Editing a minibinder against a Bifidobacterium PIN domain protein

The binder covers a mostly helical surface of a PIN domain-containing protein from Bifidobacterium, where tryptophan, leucine and isoleucine side chains lie among acidic and basic ones. It is a 67-residue minibinder that meets this surface with two helices joined by a loop. All structures and outcomes here are computed, not measured.

Target sequence: MKINESESSRRYPERAVVDTNVIVNVALGKDDTTDPSFLPRSERLLNDGIAGELELLLPSMVMIELSCNFVIRSGQSGQTRSRARDHKQRLIKWCYDCELPMVDLTADAAGWFSETPAVQNLRPGGAAILASAKYAHATHVYTWDDKFIRTVQQAREQGQTDIIACNPPMLPPTQGELELAGN

Starting binder: MEELYREKNELKEKHRRLKQEQFRLIRADVNGGEVPDEEFERRYEEIDKALEEIKEKAAEIAEAEAQ

Predicted complex (target, then binder):
């Protein structure tokens, strides 16, 4: 059956998973690659997921990776461990406040992963995210991790998964953004 | 019916703007704490309250549509 071909439905798949590095890109406002297009693309994806333009799933592993990450950049000398922990806790709360549907790594997803050799080069964090996407029936994983993208692409070429790993898209302004600009 | 659709779109756009403000606030906090703690908490709570009000209005509209 063909899905409705309206312009809004073609911007996104119905269901996708977001990788940790997309969330981090929004929270820090930049990353080490310095590509200025990353931030608006990450923000648009997250905002569109929050608004329901797609079912954007947050794997539980993303929250674990955020919790284990103590890298909070500071322009202030003498930042204490307690202050760094406070900023991280605010980041964690903010991420939950986005209220994206969360997906867990299940035993069935781990089983699928153990039977899918083309993806077994992935580090455990990425592996958990991919397996969670498979179990949740997401067709896409949005990420900035080029190695992850290449690994999943190779697995697709070998017929071992249908999941597409790709960067957040570059999209035109929303209708509301155009109206605010006075157009 | 047209009024309900327009009202839903307005709430959706306001929600997007408030979330964008929240993105900027957390970014200012984690990039060296450019915002004092008291100001961060106040602004975050203000945004959070406004988002809750939007959710309440959206639920009212959804209930009205179900009638």
């Amino acid at each position: 059956m063909k899905i409705n071909e309206s312009e809004s439905s073609r911007r996104y798949p119905e269901r996708a998973v977001v990788d940790t590095n997309v969330i981090v890109n929004v929270a820090l406002g930049k990353d080490d690659t310095t590509d200025p297009s990353f931030l608006p693309r990450s923000e648009r994806l997250l905002n569109d997921g929050i608004a329901g333009e797609l079912e954007l799933l947050l794997p539980s592993m993303v929250m674990i990776e955020l919790s284990c990450n103590f890298v909070i950049r500071s322009g202030q000398s003498g930042q204490t461990r307690s202050r760094a922990r406070d900023h991280k806790q605010r980041l964690i709360k903010w991420c939950y406040d986005c209220e994206l549907p969360m997906v867990d790594l299940t035993a069935d997803a781990a089983g699928w992963f153990s039977e899918t050799p083309a993806v077994q080069n992935l580090r455990p964090g990425g592996a958990a995210i991919l397996a969670s996407a498979k179990y949740a029936h997401a067709t896409h994983v949005y990420t900035w991790d080029d190695k992850f993208i290449r690994t999943v692409q190779q697995a697709r070429e070998q017929g071992q998964t249908d999941i597409i790993a790709c960067n957040p898209p570059m999209l035109p302004p929303t209708q509301g953004e155009l109206e605010l600009a006075g157009n | 019916m047209e009024e309900l659709y327009r009202e839903k779109n307005e709430l959706k756009e306001k929600h997007r703007r408030l979330k964008q403000e929240q993105f900027r606030l957390i970014r200012a906090d984690v990039n060296g704490g450019e915002v004092p703690d008291e100001e961060f908490e106040r602004r975050y709570e203000e945004i959070d309250k406004a988002l809750e009000e939007i959710k309440e209005k959206a639920a009212e509209i959804a209930e009205a549509e179900a009638q």

Each variant is made from, and compared with, the best design up to that point, which I call the working design.

1. The predicted grip of the Gln20Ser variant on the target tightens. In the binder's first helix, Gln20 hydrogen-bonds to the target's Glu43 and Asn47, while the shorter serine reaches only Asn47. Elsewhere, binder Val30 gains contact with target Ile72, and binder Glu52 moves near the like-charged target Glu99. These mixed changes don't clearly explain the gain. Ser20 enters the working design.

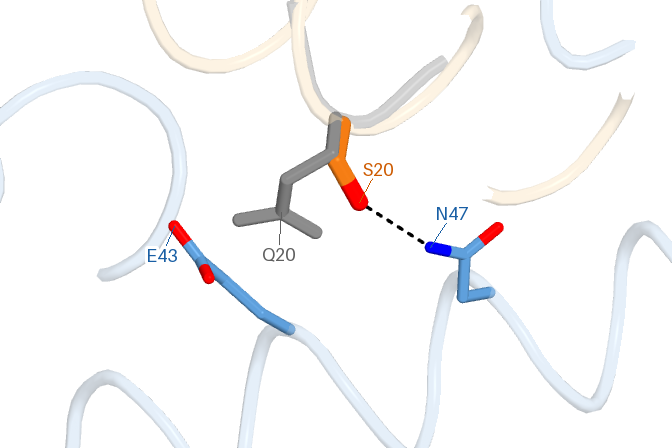
Gln20Ser beside the target's Glu43 and Asn47, with the old side chain in gray, the new one in orange and target residues in blue. Only one of the repeated predictions is pictured each time, with dashes for its possible hydrogen bonds; some don't hold up in repeat predictions, and the text doesn't count them.

2. Arg16Met+Lys19Asn+Asn31Asp seems to hurt predicted binding badly, and no reliable bound arrangement emerges. All three sit in the first helix. Arg16 normally forms salt bridges with the target's Asp48 and Glu53, Lys19 lies against target Ile50 and Cys98 and hydrogen-bonds to the Asp97 backbone, and Asn31 bonds to the target's Leu28 backbone. Losing positive charge beside acidic residues is a plausible cause, but no edit is isolated. All are dropped.

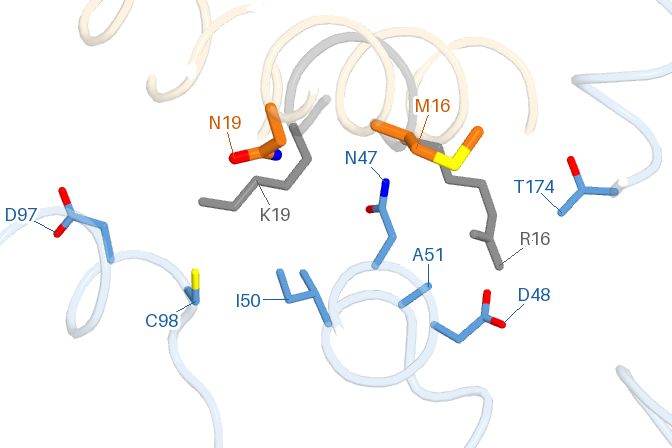
Arg16Met and Lys19Asn laid onto the earlier design's pose, near target Asp48, Ile50, Asp97 and Cys98.

3. Consider Arg16His+Asp29Asn+Phe40Lys, which is predicted to worsen binding greatly. Again the binder finds no dependable position. Besides altering Arg16, this variant neutralizes Asp29, which hydrogen-bonds to the target's His87 and pairs with its Arg90. It also replaces Phe40, the second-helix ring resting on that arginine, with a lysine that could repel it. The working design stands.

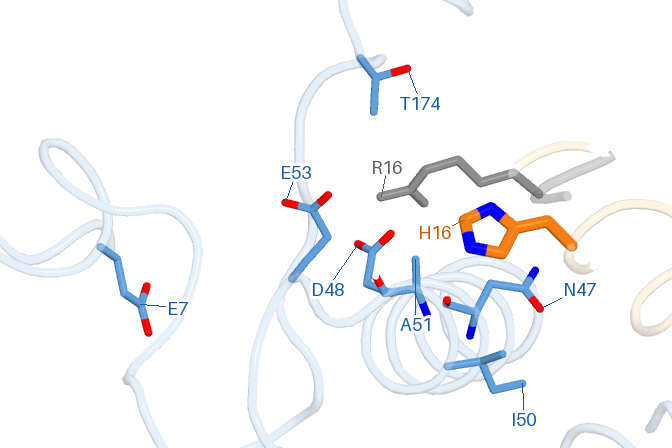
Arg16His with the target's Asn47, Asp48 and Glu53.

4. Next is Glu13Gln+Arg16Lys+Phe40Leu. It hurts modelled binding severely, leaving no trustworthy complex to inspect. The edits look mild: Glu13, which touches target Gly176, keeps its size, position 16 stays positive and position 40 stays hydrophobic. Every variant that replaces Arg16 has fared badly, so the arginine itself may matter, though other edits always accompany it. None of these is kept.

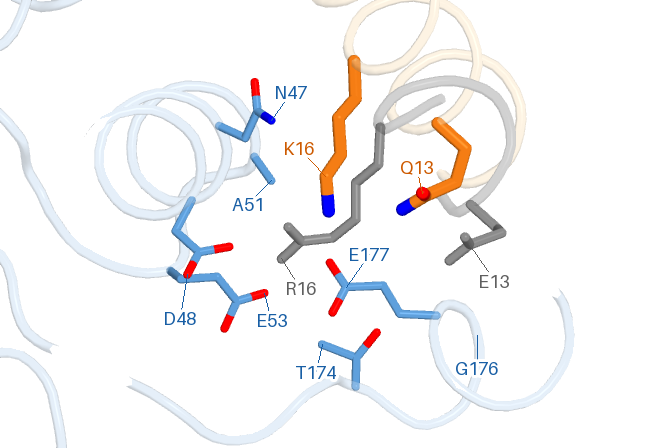
Arg16Lys and Glu13Gln near target Asp48, Glu53 and Gly176.

5. With Asp37Trp in place, the binder is predicted to underperform the working design by a wide margin. Asp37, in the second helix, forms salt bridges with the target's Arg83 and Arg90. Tryptophan cannot supply that charge, and the variant has no well-defined placement. I infer that this particular design leans on those bridges to hold its position. Asp37 stays.

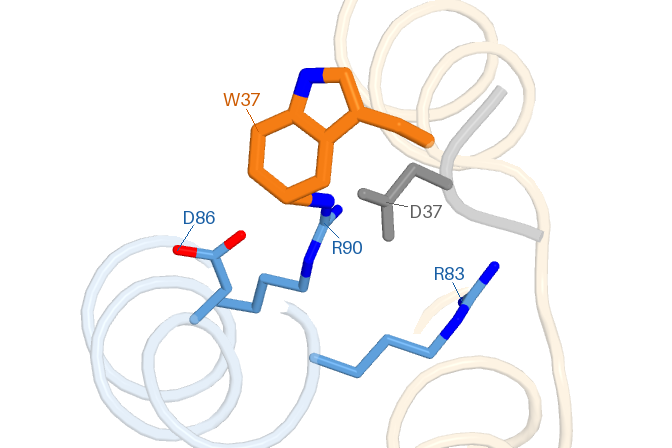
Asp37Trp beside the target's Arg83, Asp86 and Arg90.

6. The modelled grip of the Lys19Met+Ile26Leu+Val30Ala variant tightens, and the binder shifts on the target. Met19 keeps the lysine's contacts with target Ile50 and Cys98, lies against Trp94 and Asp97, and hydrogen-bonds to Trp94 through its own backbone. A long, uncharged side chain plausibly suits this largely hydrophobic patch. Position 26 moves from the target's Arg90, Leu91 and Trp94 to His87 and Arg90, while position 30 trades target Leu28 and Ile72 for His87.

In the new position, binder His15 reaches target Asp97 and Cys98, and binder Lys12 swaps its bridge to target Glu53 for contact with Ala51. Binder Arg16 escapes the like-charged target Arg44, and binder Glu13 leaves target Gly176. The three edits share the credit and are carried forward.

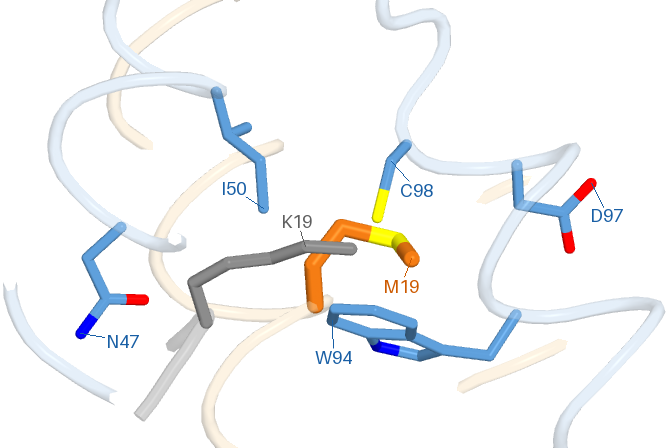
Lys19Met among target Ile50, Trp94, Asp97 and Cys98.

7. His15Ala+Phe23Tyr+Asp29Glu seems to hurt predicted binding a great deal. Alanine gives up the histidine's hydrogen bond to the target's Asp97 backbone and its contact with Cys98. Phe23 sits among target Val26, Ala27, Leu91 and Trp94, but tyrosine holds no lasting contact, perhaps because its hydroxyl is unwelcome in a greasy pocket. Glu29 only grazes target Gln79 and Arg83, where aspartate has a salt bridge to Arg83. The whole binder moves, loosening contacts at its Arg16 and Met19, so blame is hard to assign. The edits are discarded.

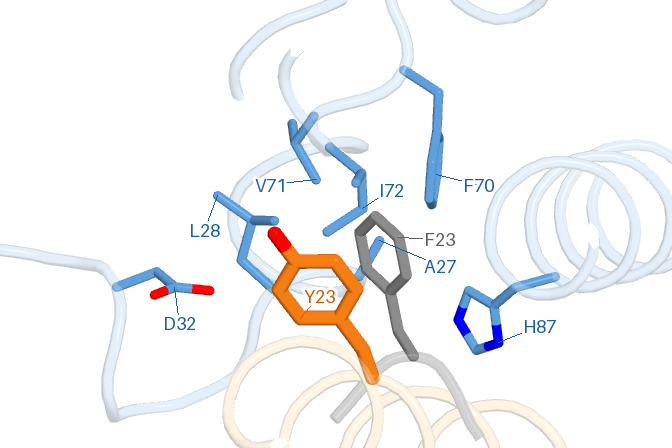
Phe23Tyr with the old binder laid onto the new pose, near target Ala27, Leu28, Phe70 and Ile72.

8. Consider Phe23Met+Asn31Gln+Val35Ile, which is expected to improve binding. Met23 retains the target's Val26, Ala27 and Trp94 but not Leu91. Position 31 only brushes the area around target Leu28, before and after, and loop position 35 has no persistent contact either way. Flexible methionine may fit the pocket more easily than a rigid ring, although the other edits could contribute. All three join the working design.

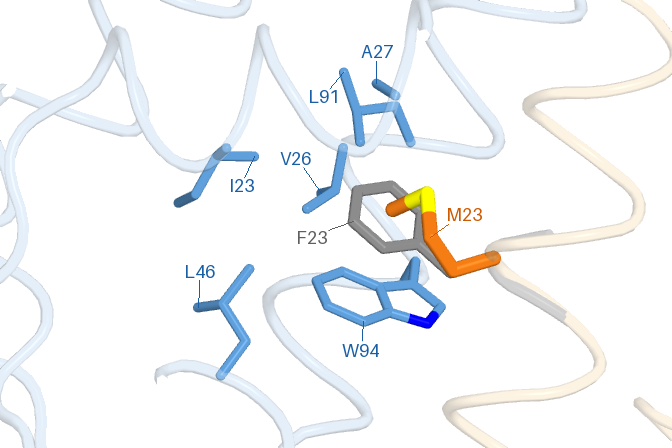
Phe23Met among the target's Val26, Ala27, Leu91 and Trp94.

9. Now take Asp37Trp again, on the updated binder. It leaves predicted binding about the same. Here Asp37 bridges only to target Arg83. Tryptophan instead lies against Arg83 and Asp86, while binder Glu41 loses its bridge to target Arg90. The edit that was so costly in variant 5 is tolerated, possibly because the first helix now anchors the binder better. With nothing gained, Asp37 remains.

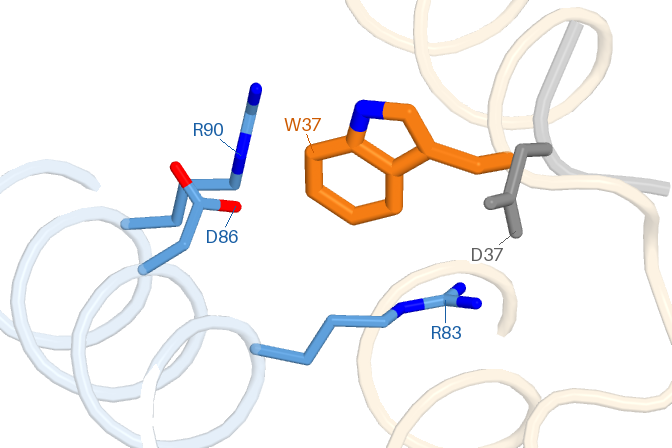
Asp37Trp on the updated binder, with target Arg83, Asp86 and Arg90.

10. With Asp29Pro+Glu41Ser+Glu52Gln in place, the binder is predicted to underperform the working design. Pro29 loses the bridge to target Arg83, and Ser41 hardly reaches target Arg90, the glutamate's partner. Position 52 gives up only a faint contact with target Lys93. The binder's Arg24 also parts from target Glu43, and its Ala30 from target His87. Weaker charge pairing could be responsible, as could proline disturbing the end of the first helix. The variant is set aside.

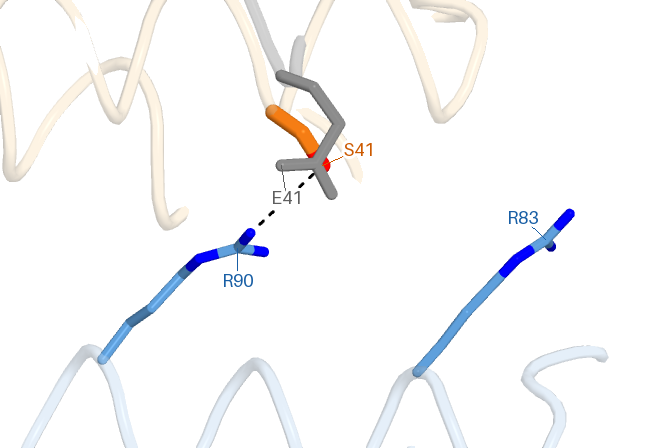
Glu41Ser next to the target's Arg83 and Arg90.

11. The computed grip of the Lys12Arg+Met23Asn+Leu26Tyr variant loosens sharply. Arg12 keeps contact with target Ala51 and adds a hydrogen bond to its backbone. Tyr26 keeps target His87 and Arg90, adding Ala27 and a bond to the His87 backbone. Asn23, however, loses target Ala27 and puts a polar amide against Val26 and Trp94, which is my main suspect. Binder Glu41 also approaches the like-charged target Asp86. The extra hydrogen bonds don't compensate, and nothing is kept.

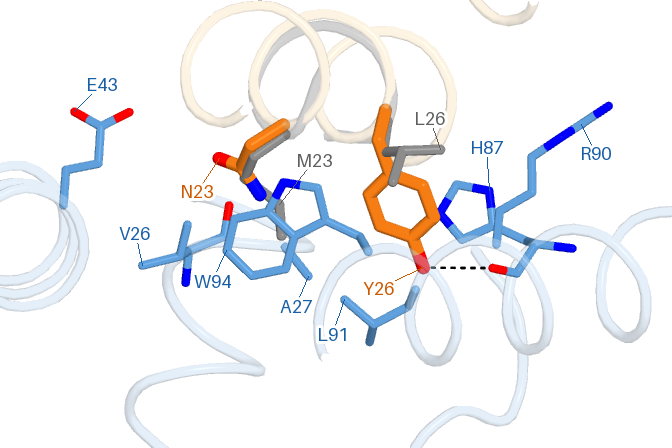
Leu26Tyr and Met23Asn near target Val26, Ala27, His87, Arg90 and Trp94.

12. Lys12Gln seems not to matter for predicted binding. The lysine rests on target Ala51 at the edge of the interface, whereas glutamine makes no regular contact. Since the edit comes alone, that contact appears dispensable. The working design keeps Lys12.

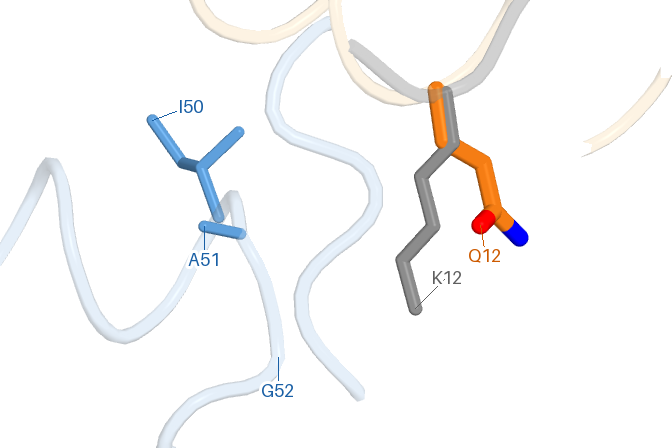
Lys12Gln beside the target's Ile50, Ala51 and Gly52.

13. Consider His15Gln+Met23Phe+Ala30Leu, which is expected to worsen binding considerably. Gln15 loses the bond to the target's Asp97 backbone and the contact with Cys98, merely skimming Asp97 and Glu99. Phe23 regains target Leu91, and Leu30 touches target His87 as alanine does. Binder Lys12, Leu26 and Asp29 even gain contacts, so apart from position 15 the interface offers little explanation. These edits are dropped.

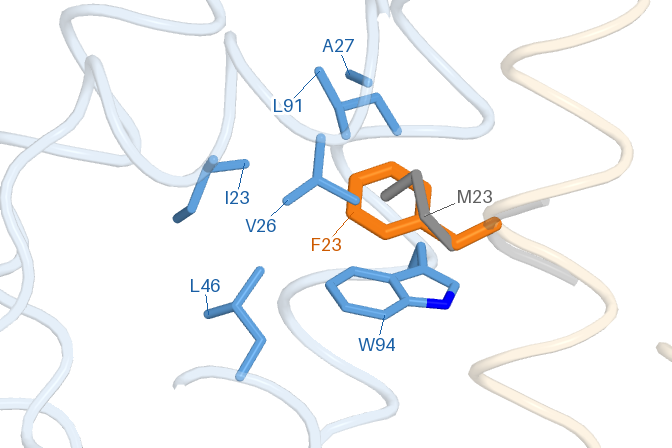
Met23Phe with target Val26, Ala27, Leu91 and Trp94.

14. Next is His15Tyr+Met23Phe+Ala30Leu. It hurts modelled binding heavily. Tyr15 preserves the bond to the target's Asp97 backbone but loses Cys98, while Phe23 and Leu30 make the same contacts as in variant 13. Binder Phe40 leaves target Arg90, and binder Glu52 nears the like-charged target Asp97. Phe23 served in earlier working designs, so it seems unlikely to explain the whole drop. Losing histidine at 15 or adding bulk at 30 may matter, but neither is tested alone. The working design is unchanged.

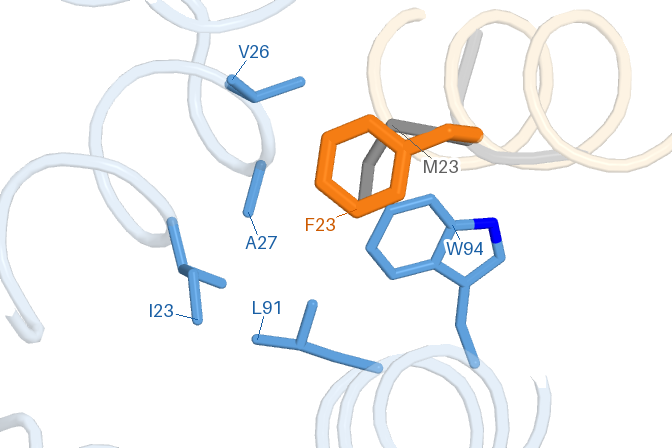
Met23Phe in this variant, among target Ile23, Val26, Ala27, Leu91 and Trp94.

15. With Asp29Tyr+Gln31Asn+Tyr44Asp in place, the binder roughly matches the working design in predicted binding. Tyr29 replaces the salt bridge to target Arg83 with packing and hydrogen bonds to Arg83 and Asp86. In the second helix, position 44 makes the opposite trade, from resting on target Arg90 to pairing with its charge. Position 31 stays marginal, and binder Leu26 picks up target Trp94. The changes may offset each other, and they are not adopted.

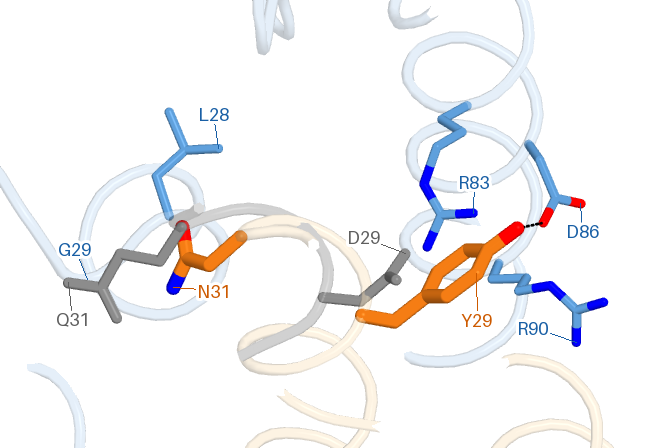
Asp29Tyr and Gln31Asn near the target's Leu28, Gly29, Arg83 and Asp86.

The best design overall is variant 8, carrying Lys19Met+Gln20Ser+Phe23Met+Ile26Leu+Val30Ala+Asn31Gln+Val35Ile. It is predicted to bind far better than the starting binder, and its interface is modelled with confidence.

Final binder: MEELYREKNELKEKHRRLMSEQMRLLRADAQGGEIPDEEFERRYEEIDKALEEIKEKAAEIAEAEAQ

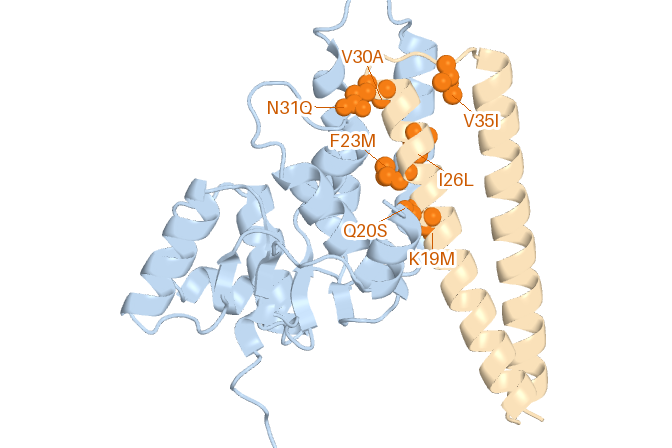
The final complex, with the target in pale blue, the binder in pale orange and side chains that differ from the start as orange spheres.

For this target, the predictions favor a first helix with flexible hydrophobic side chains on either side of the target's Trp94: Met19 toward target Ile50 and Cys98, and Met23 toward target Val26 and Ala27. Binder Leu26 and a small Ala30 meet the target's His87. The favored designs also keep His15 by target Asp97 and Arg16 by target Ile50 and Ala51, with a short serine at 20. Binder Arg24 and Arg27 pair with target Glu43, although neither was edited.

The target's Arg83 and Arg90 are met by the binder's acidic Asp29, Asp37 and Glu41 and its aromatic Phe40 and Tyr44. In the later designs, some swaps between acidic and aromatic side chains are tolerated there, and binder position 12 is forgiving. The predictions argue against a polar group at 23, proline at 29 with loss of the acid at 41, leucine at 30, and replacing His15 or Arg16. Each of those warnings comes from combined edits, so treat them as inferences.